Interviewer: The target is a VOC domain-containing protein from Xanthomonadaceae.

Target sequence: MMTQAIFHLSFPVRSLVAAKDFYCQLLGATLGRDNGEWADILLFGHQITLHERPSEVLSAEARGVRHFGAILPWEQWQALGLTLVEQGCSFVMQPTIAHPGTENEQGKILLCDPSDNLIEIKAYRNASAAIGRGLGA

Starting minibinder: MRDFLAEIRLKGETLERTADEEEVFEILEKYPDAIVIVTYYDKDGDDYISWTKTAESFKNVLRNIN

Predicted starting complex, target first:
Amino acid sequence: MMTQAIFHLSFPVRSLVAAKDFYCQLLGATLGRDNGEWADILLFGHQITLHERPSEVLSAEARGVRHFGAILPWEQWQALGLTLVEQGCSFVMQPTIAHPGTENEQGKILLCDPSDNLIEIKAYRNASAAIGRGLGA
Amino acid sequence: MRDFLAEIRLKGETLERTADEEEVFEILEKYPDAIVIVTYYDKDGDDYISWTKTAESFKNVLRNIN
Repeated sequence: MMTQAIFHLSFPVRSLVAAKDFYCQLLGATLGRDNGEWADILLFGHQITLHERPSEVLSAEARGVRHFGAILPWEQWQALGLTLVEQGCSFVMQPTIAHPGTENEQGKILLCDPSDNLIEIKAYRNASAAIGRGLGA
Repeated sequence: MRDFLAEIRLKGETLERTADEEEVFEILEKYPDAIVIVTYYDKDGDDYISWTKTAESFKNVLRNIN
């Protein structure tokens, strides 16, 4: 018998209220448990725990390359990218398609939450070859 | 001189297509709800399509254009 693990991640935020607004209203996460000091959200089908720990938040420089995110189905990535642009979001990298019209066509979005946590949202036109997703759909 | 084409859209309709970066900045100020779809090549000759709305986001795209 096979069961699918659910990815879990935990990180600090400056303001739990601002973080919940960002993830739920902008990125479409749904709120789970919430005790005012931390809250669970479901984002892209995975659980993230947001901890209100302003002193633990890293600057963009100290954070470095650390990030999280998802590889989305192509159409879902495009729809999210348009929504984020229409909302006037600030991006580290605005929604961008590389190699349009080729077999290597791929999309990337990079943005920060209100606490400088870096989020990468990707898509591949031909995802099975790029990430092996066809093995475990 | 820069090798890009900007398509400026408002509410799903094209307002203008231009290769003039100053015109894009002017239109973004005039139509704050517009978005810009930029087709361009970087210094290595790779091609891209980027979606932008803010002057800051558009400036980021320009930095990648050869």

Designer: All structures and binding effects here are inferred by computation, not measured.

Interviewer: What does Y48L do to the starting binder?

Designer: Predicted affinity is higher, and this becomes the reference. On the binder's fourth strand, leucine rests against target T96 and A98, as tyrosine did. The partners are unchanged, but a compact aliphatic side chain may fit these small residues more easily.

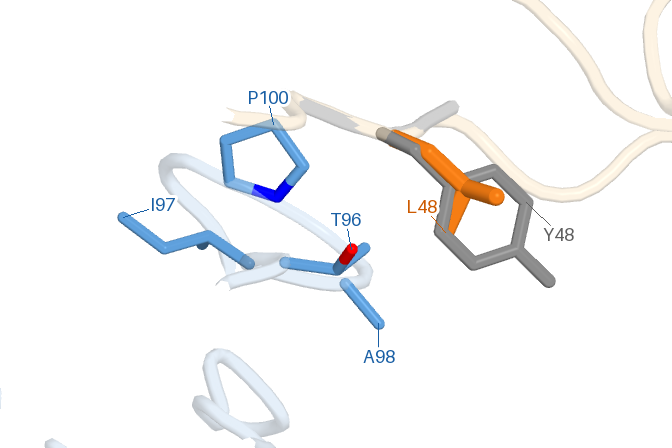
Y48L beside target T96, I97, A98 and P100, with the old side chain gray, the new one orange and target residues blue. Only one of the repeated predictions is pictured each time, with dashes for its possible hydrogen bonds; the text counts only contacts that most of the models share.

Interviewer: And next door, I49W?

Designer: The calculation strongly disfavors it and finds no reliable binding pose. Binder I49 makes a backbone hydrogen bond with target I97 and leans on P100. Tryptophan may be too bulky for that strand pairing. We keep isoleucine.

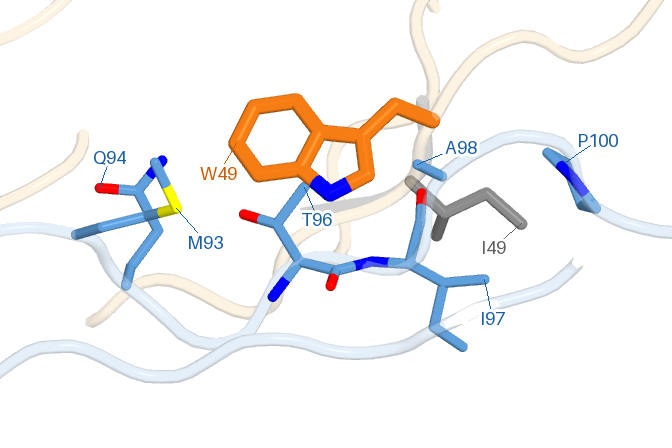
I49W laid onto the earlier design's pose, near target I97 and P100.

Interviewer: How does W51M+S57A fare?

Designer: It is expected to be a stronger binder, and both replacements enter the reference. Binder W51 lay against target W77, Q78, G81, L82 and P95. Methionine touches L82 and V85 and keeps the backbone bond to P95. In the binder's second helix, alanine gives up serine's marginal contact with target Q94. A flexible side chain may suit the hydrophobic patch, but neither replacement is tested alone.

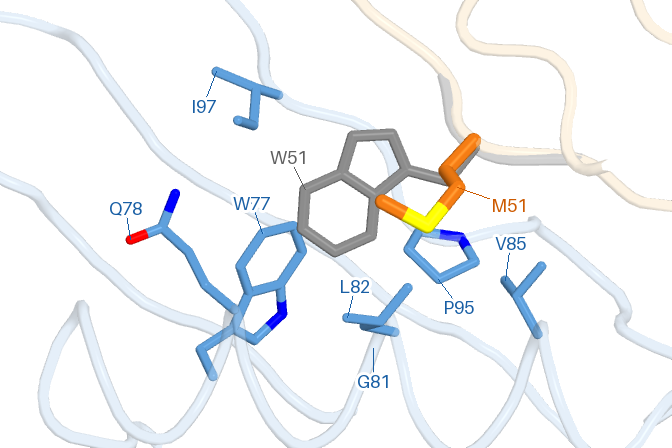
W51M among target W77, L82, V85 and P95.

Interviewer: What about D47M+K53I?

Designer: Predicted affinity is much lower, with no dependable pose, so both are dropped. Binder D47 pairs its backbone with target H99 and touches P100. K53, in the loop after that strand, lies on target V85 and hydrogen-bonds to the E86 backbone. Isoleucine cannot offer lysine's polar tip, though this round cannot separate the two replacements.

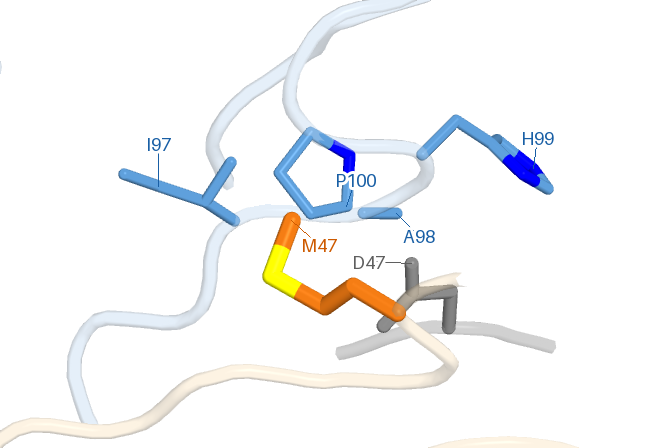
D47M laid onto the earlier design's pose, near target H99 and P100.

Interviewer: Suppose we take D3N+D47H.

Designer: That pair is heavily disfavored and left behind. Binder D3 is a loop residue with no stable target contact, while D47 sits against target H99 and P100. The variant has no trustworthy pose, and the old contacts do not say why.

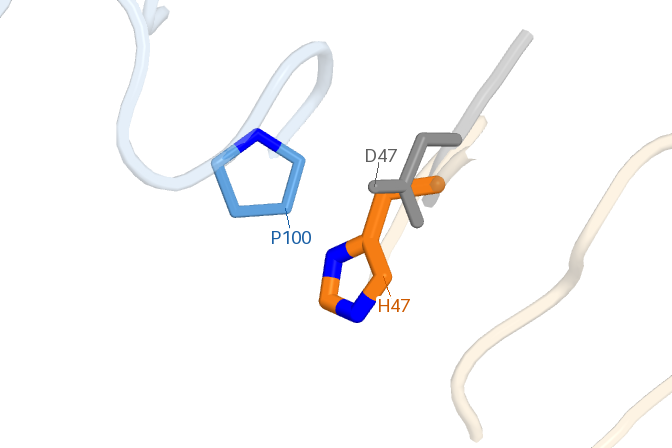
D47H laid onto the earlier design's pose, beside target P100.

Interviewer: What comes of L48W+I49F?

Designer: A far weaker binder is expected, and the reference stands. Binder L48 covered target T96 and A98, and I49 met I97 and P100. With two large rings there, no convincing complex emerges. Crowding is plausible, as with I49W.

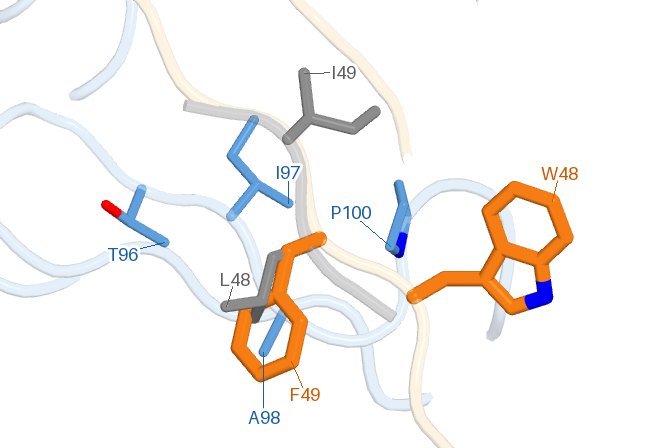
L48W+I49F near target T96, I97, A98 and P100.

Interviewer: And R17I+D47H+T52I?

Designer: Predicted affinity is about the same, so none is adopted. Binder position 17, on the second strand, stays off the target. H47 preserves the backbone bond to target H99 and the P100 contact, and I52 touches Q94 as threonine did. Histidine at 47 can therefore be accommodated, and the D3N+D47H result cannot simply be blamed on it.

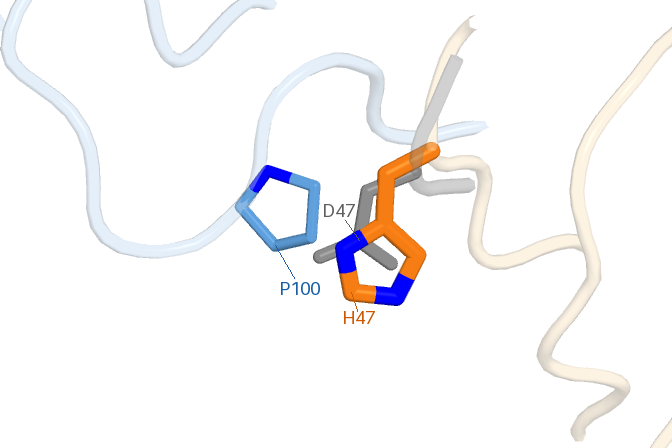
D47H next to target P100.

Interviewer: Where does L28K+S50V+T52I land?

Designer: The calculation favors it, and all three join the reference. Binder V50 trades serine's hydrogen bonds to target Q94 and T96 for packing against both, while I52 stays on Q94. K28, in the first helix, makes no lasting target contact, like the leucine before it. Binder M51 also gains target P95 as a packing partner and loses V85. Valine and isoleucine are good strand formers and may steady this edge, but the credit belongs to the set.

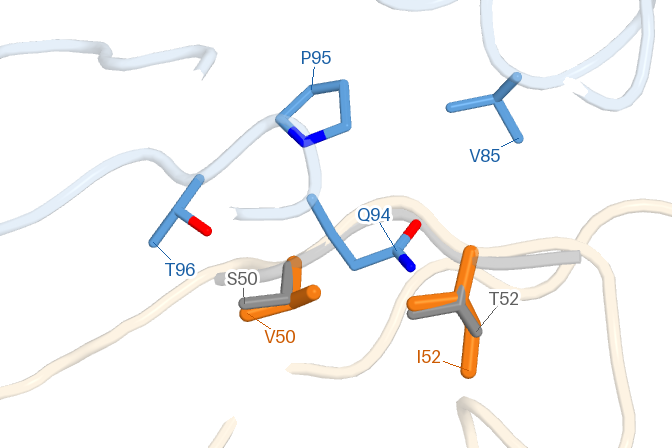
S50V+T52I near target Q94, P95 and T96.

Interviewer: What happens with I49M+K53F+A57D?

Designer: Predicted affinity falls sharply, and we discard the set. Binder M49 keeps isoleucine's contacts and adds packing on target I97, and D57 hydrogen-bonds to Q94, which alanine only grazed. However, F53 loses the hydrogen bond to the target E86 backbone, despite touching V85, E86 and G88, and binder V50 slips off Q94. The losses may outweigh the new contacts.

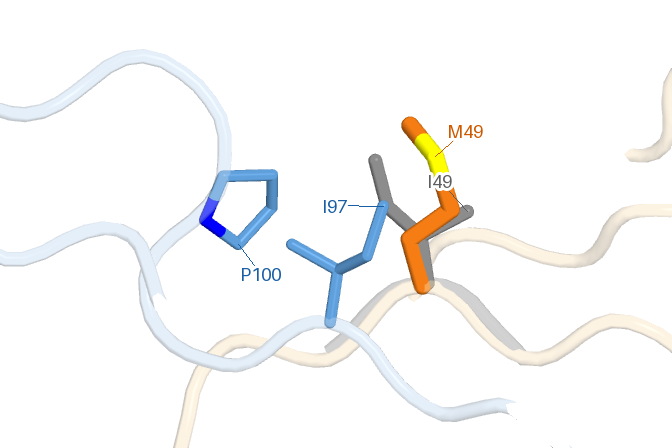
I49M beside target I97 and P100.

Interviewer: How about D47S+M51V+K53I?

Designer: It is strongly disfavored, without a credible pose, and goes no further. The replacements fall on the binder residues meeting target H99 and P100, the W77, L82 and P95 patch, and V85 and E86. Valine has less reach than methionine, and lysine is gone again. Either could contribute.

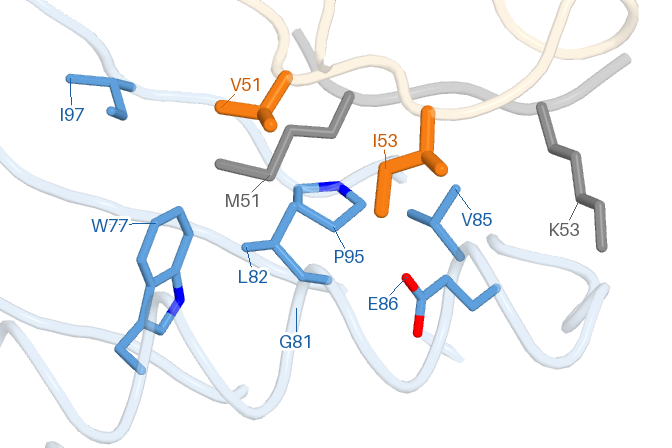
M51V+K53I near target W77, L82, V85, E86 and P95.

Interviewer: And K53V alone?

Designer: This is expected to be a much weaker binder, and it cannot be placed reliably on the target. Here position 53 is isolated. Lysine lays its long chain on target V85 and E86 and hydrogen-bonds to the E86 backbone, at the end of a helix. Short, nonpolar valine probably cannot do both jobs, which fits the isoleucine and phenylalanine variants too. Lysine stays.

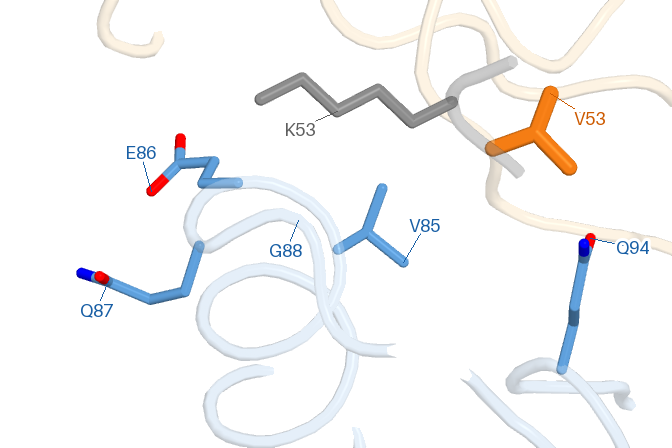
K53V near target V85, E86, Q87 and G88.

Interviewer: What does D47A+L48K+I52L give?

Designer: The calculation is essentially indifferent, so the reference holds. Binder A47 retains target H99 and P100, K48 retains T96 and A98, and L52 retains Q94. A backbone bond needs no particular side chain, and lysine's carbon chain can presumably stand in for leucine.

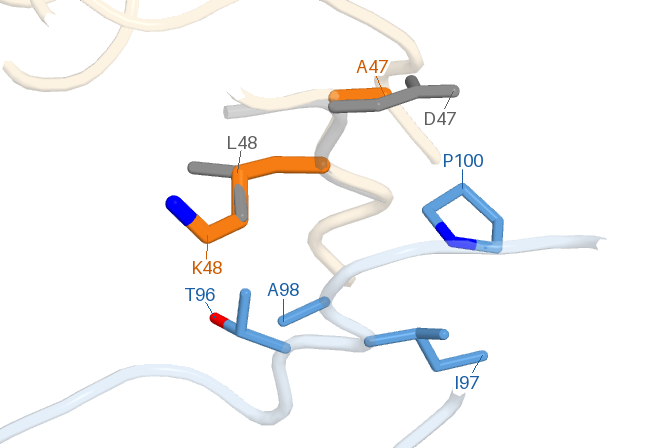
D47A+L48K along target T96, I97, A98 and P100.

Interviewer: On the binder's third strand, what about I37F?

Designer: Predicted affinity hardly moves, and isoleucine remains. Both side chains only brush target L82. That residue gains a contact with binder I35 and loses one with M51, apparently an even exchange.

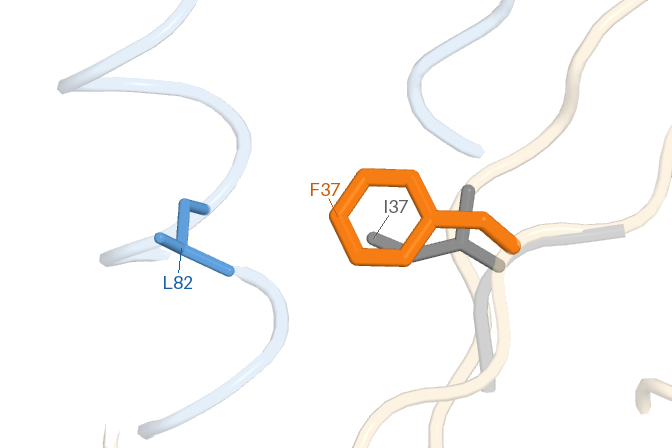
I37F near target L82.

Interviewer: How does D46E+L48I+A57D compare?

Designer: It is expected to bind about as well as the reference, and is not retained. Binder E46 turns a glancing contact with target H99 into a hydrogen bond, and D57 forms one with Q94. I48 keeps target A98 but loses T96. The new bonds may offset that loss, or add little because water competes for them.

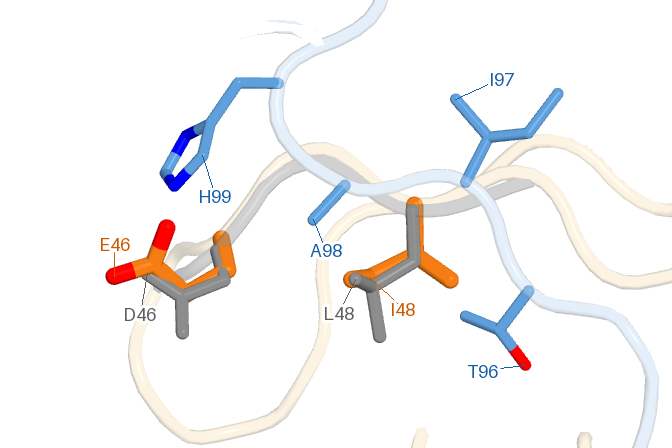
D46E+L48I near target T96, A98 and H99.

Interviewer: And I35L+M51I+K53R?

Designer: Predicted affinity is lower, so the reference is unchanged. Binder L35, on the third strand, keeps target E86 but loses V85. I51 keeps its backbone bond to P95 but packs on V85 in place of W77, L82 and P95. R53 preserves the V85 contact and the bond to the E86 backbone, though not the packing on E86. Reduced hydrophobic coverage is a likely cause, with no single replacement implicated.

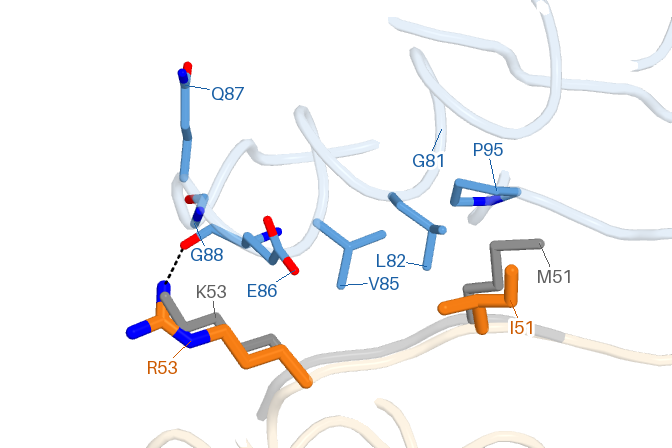
M51I+K53R near target L82, V85, E86 and P95.

Interviewer: What about I35N?

Designer: The calculation disfavors it by a wide margin, and it is set aside. Binder I35 packed on target V85 and E86, whereas asparagine touches V85 and hydrogen-bonds to E86. Binder M51 picks up target I97, and K53 swaps its bond to the E86 backbone for a salt bridge with that residue. These gains seem a poor substitute for the nonpolar cover and the original hydrogen bond.

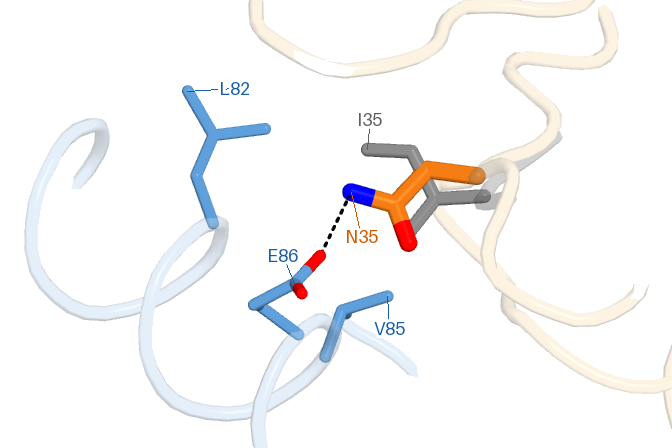
I35N near target L82, V85 and E86.

Interviewer: Which design comes out best overall?

Designer: The one carrying L28K+Y48L+S50V+W51M+T52I+S57A. Its predicted affinity is far higher than the starting binder's, and its interface is modelled with confidence.

Final sequence: MRDFLAEIRLKGETLERTADEEEVFEIKEKYPDAIVIVTYYDKDGDDLIVMIKTAEAFKNVLRNIN

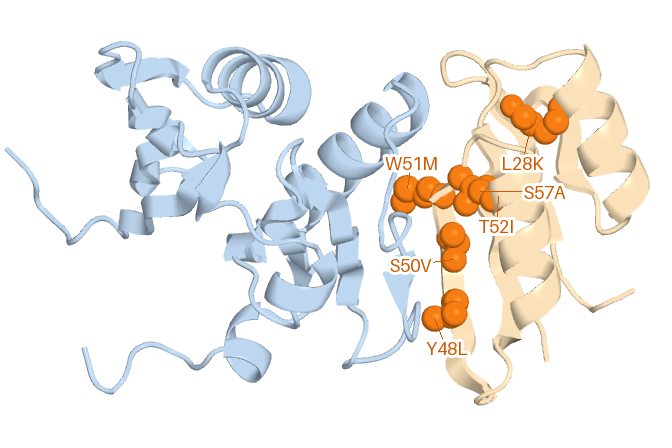
The final complex, with the target pale blue, the binder pale orange and side chains that differ from the start as orange spheres.

Interviewer: So what does this target want from a binder?

Designer: The predictions favor a strand whose backbone pairs, at binder positions 47, 49 and 51, with target H99, I97 and P95. They prefer moderately sized nonpolar side chains along it: binder L48 and V50 over target T96, I49 against P100, I52 on Q94, and flexible M51 reaching W77 and L82. At target V85 and E86, they favor binder I35 for packing and K53 for its length and hydrogen-bonding tip. Binder positions 47, 48 and 52 allow some variety, and extra hydrogen bonds from 46 and 57 bring no evident gain. The calculations argue against a bulky ring at binder position 49, a nonpolar residue at 53, and asparagine at 35.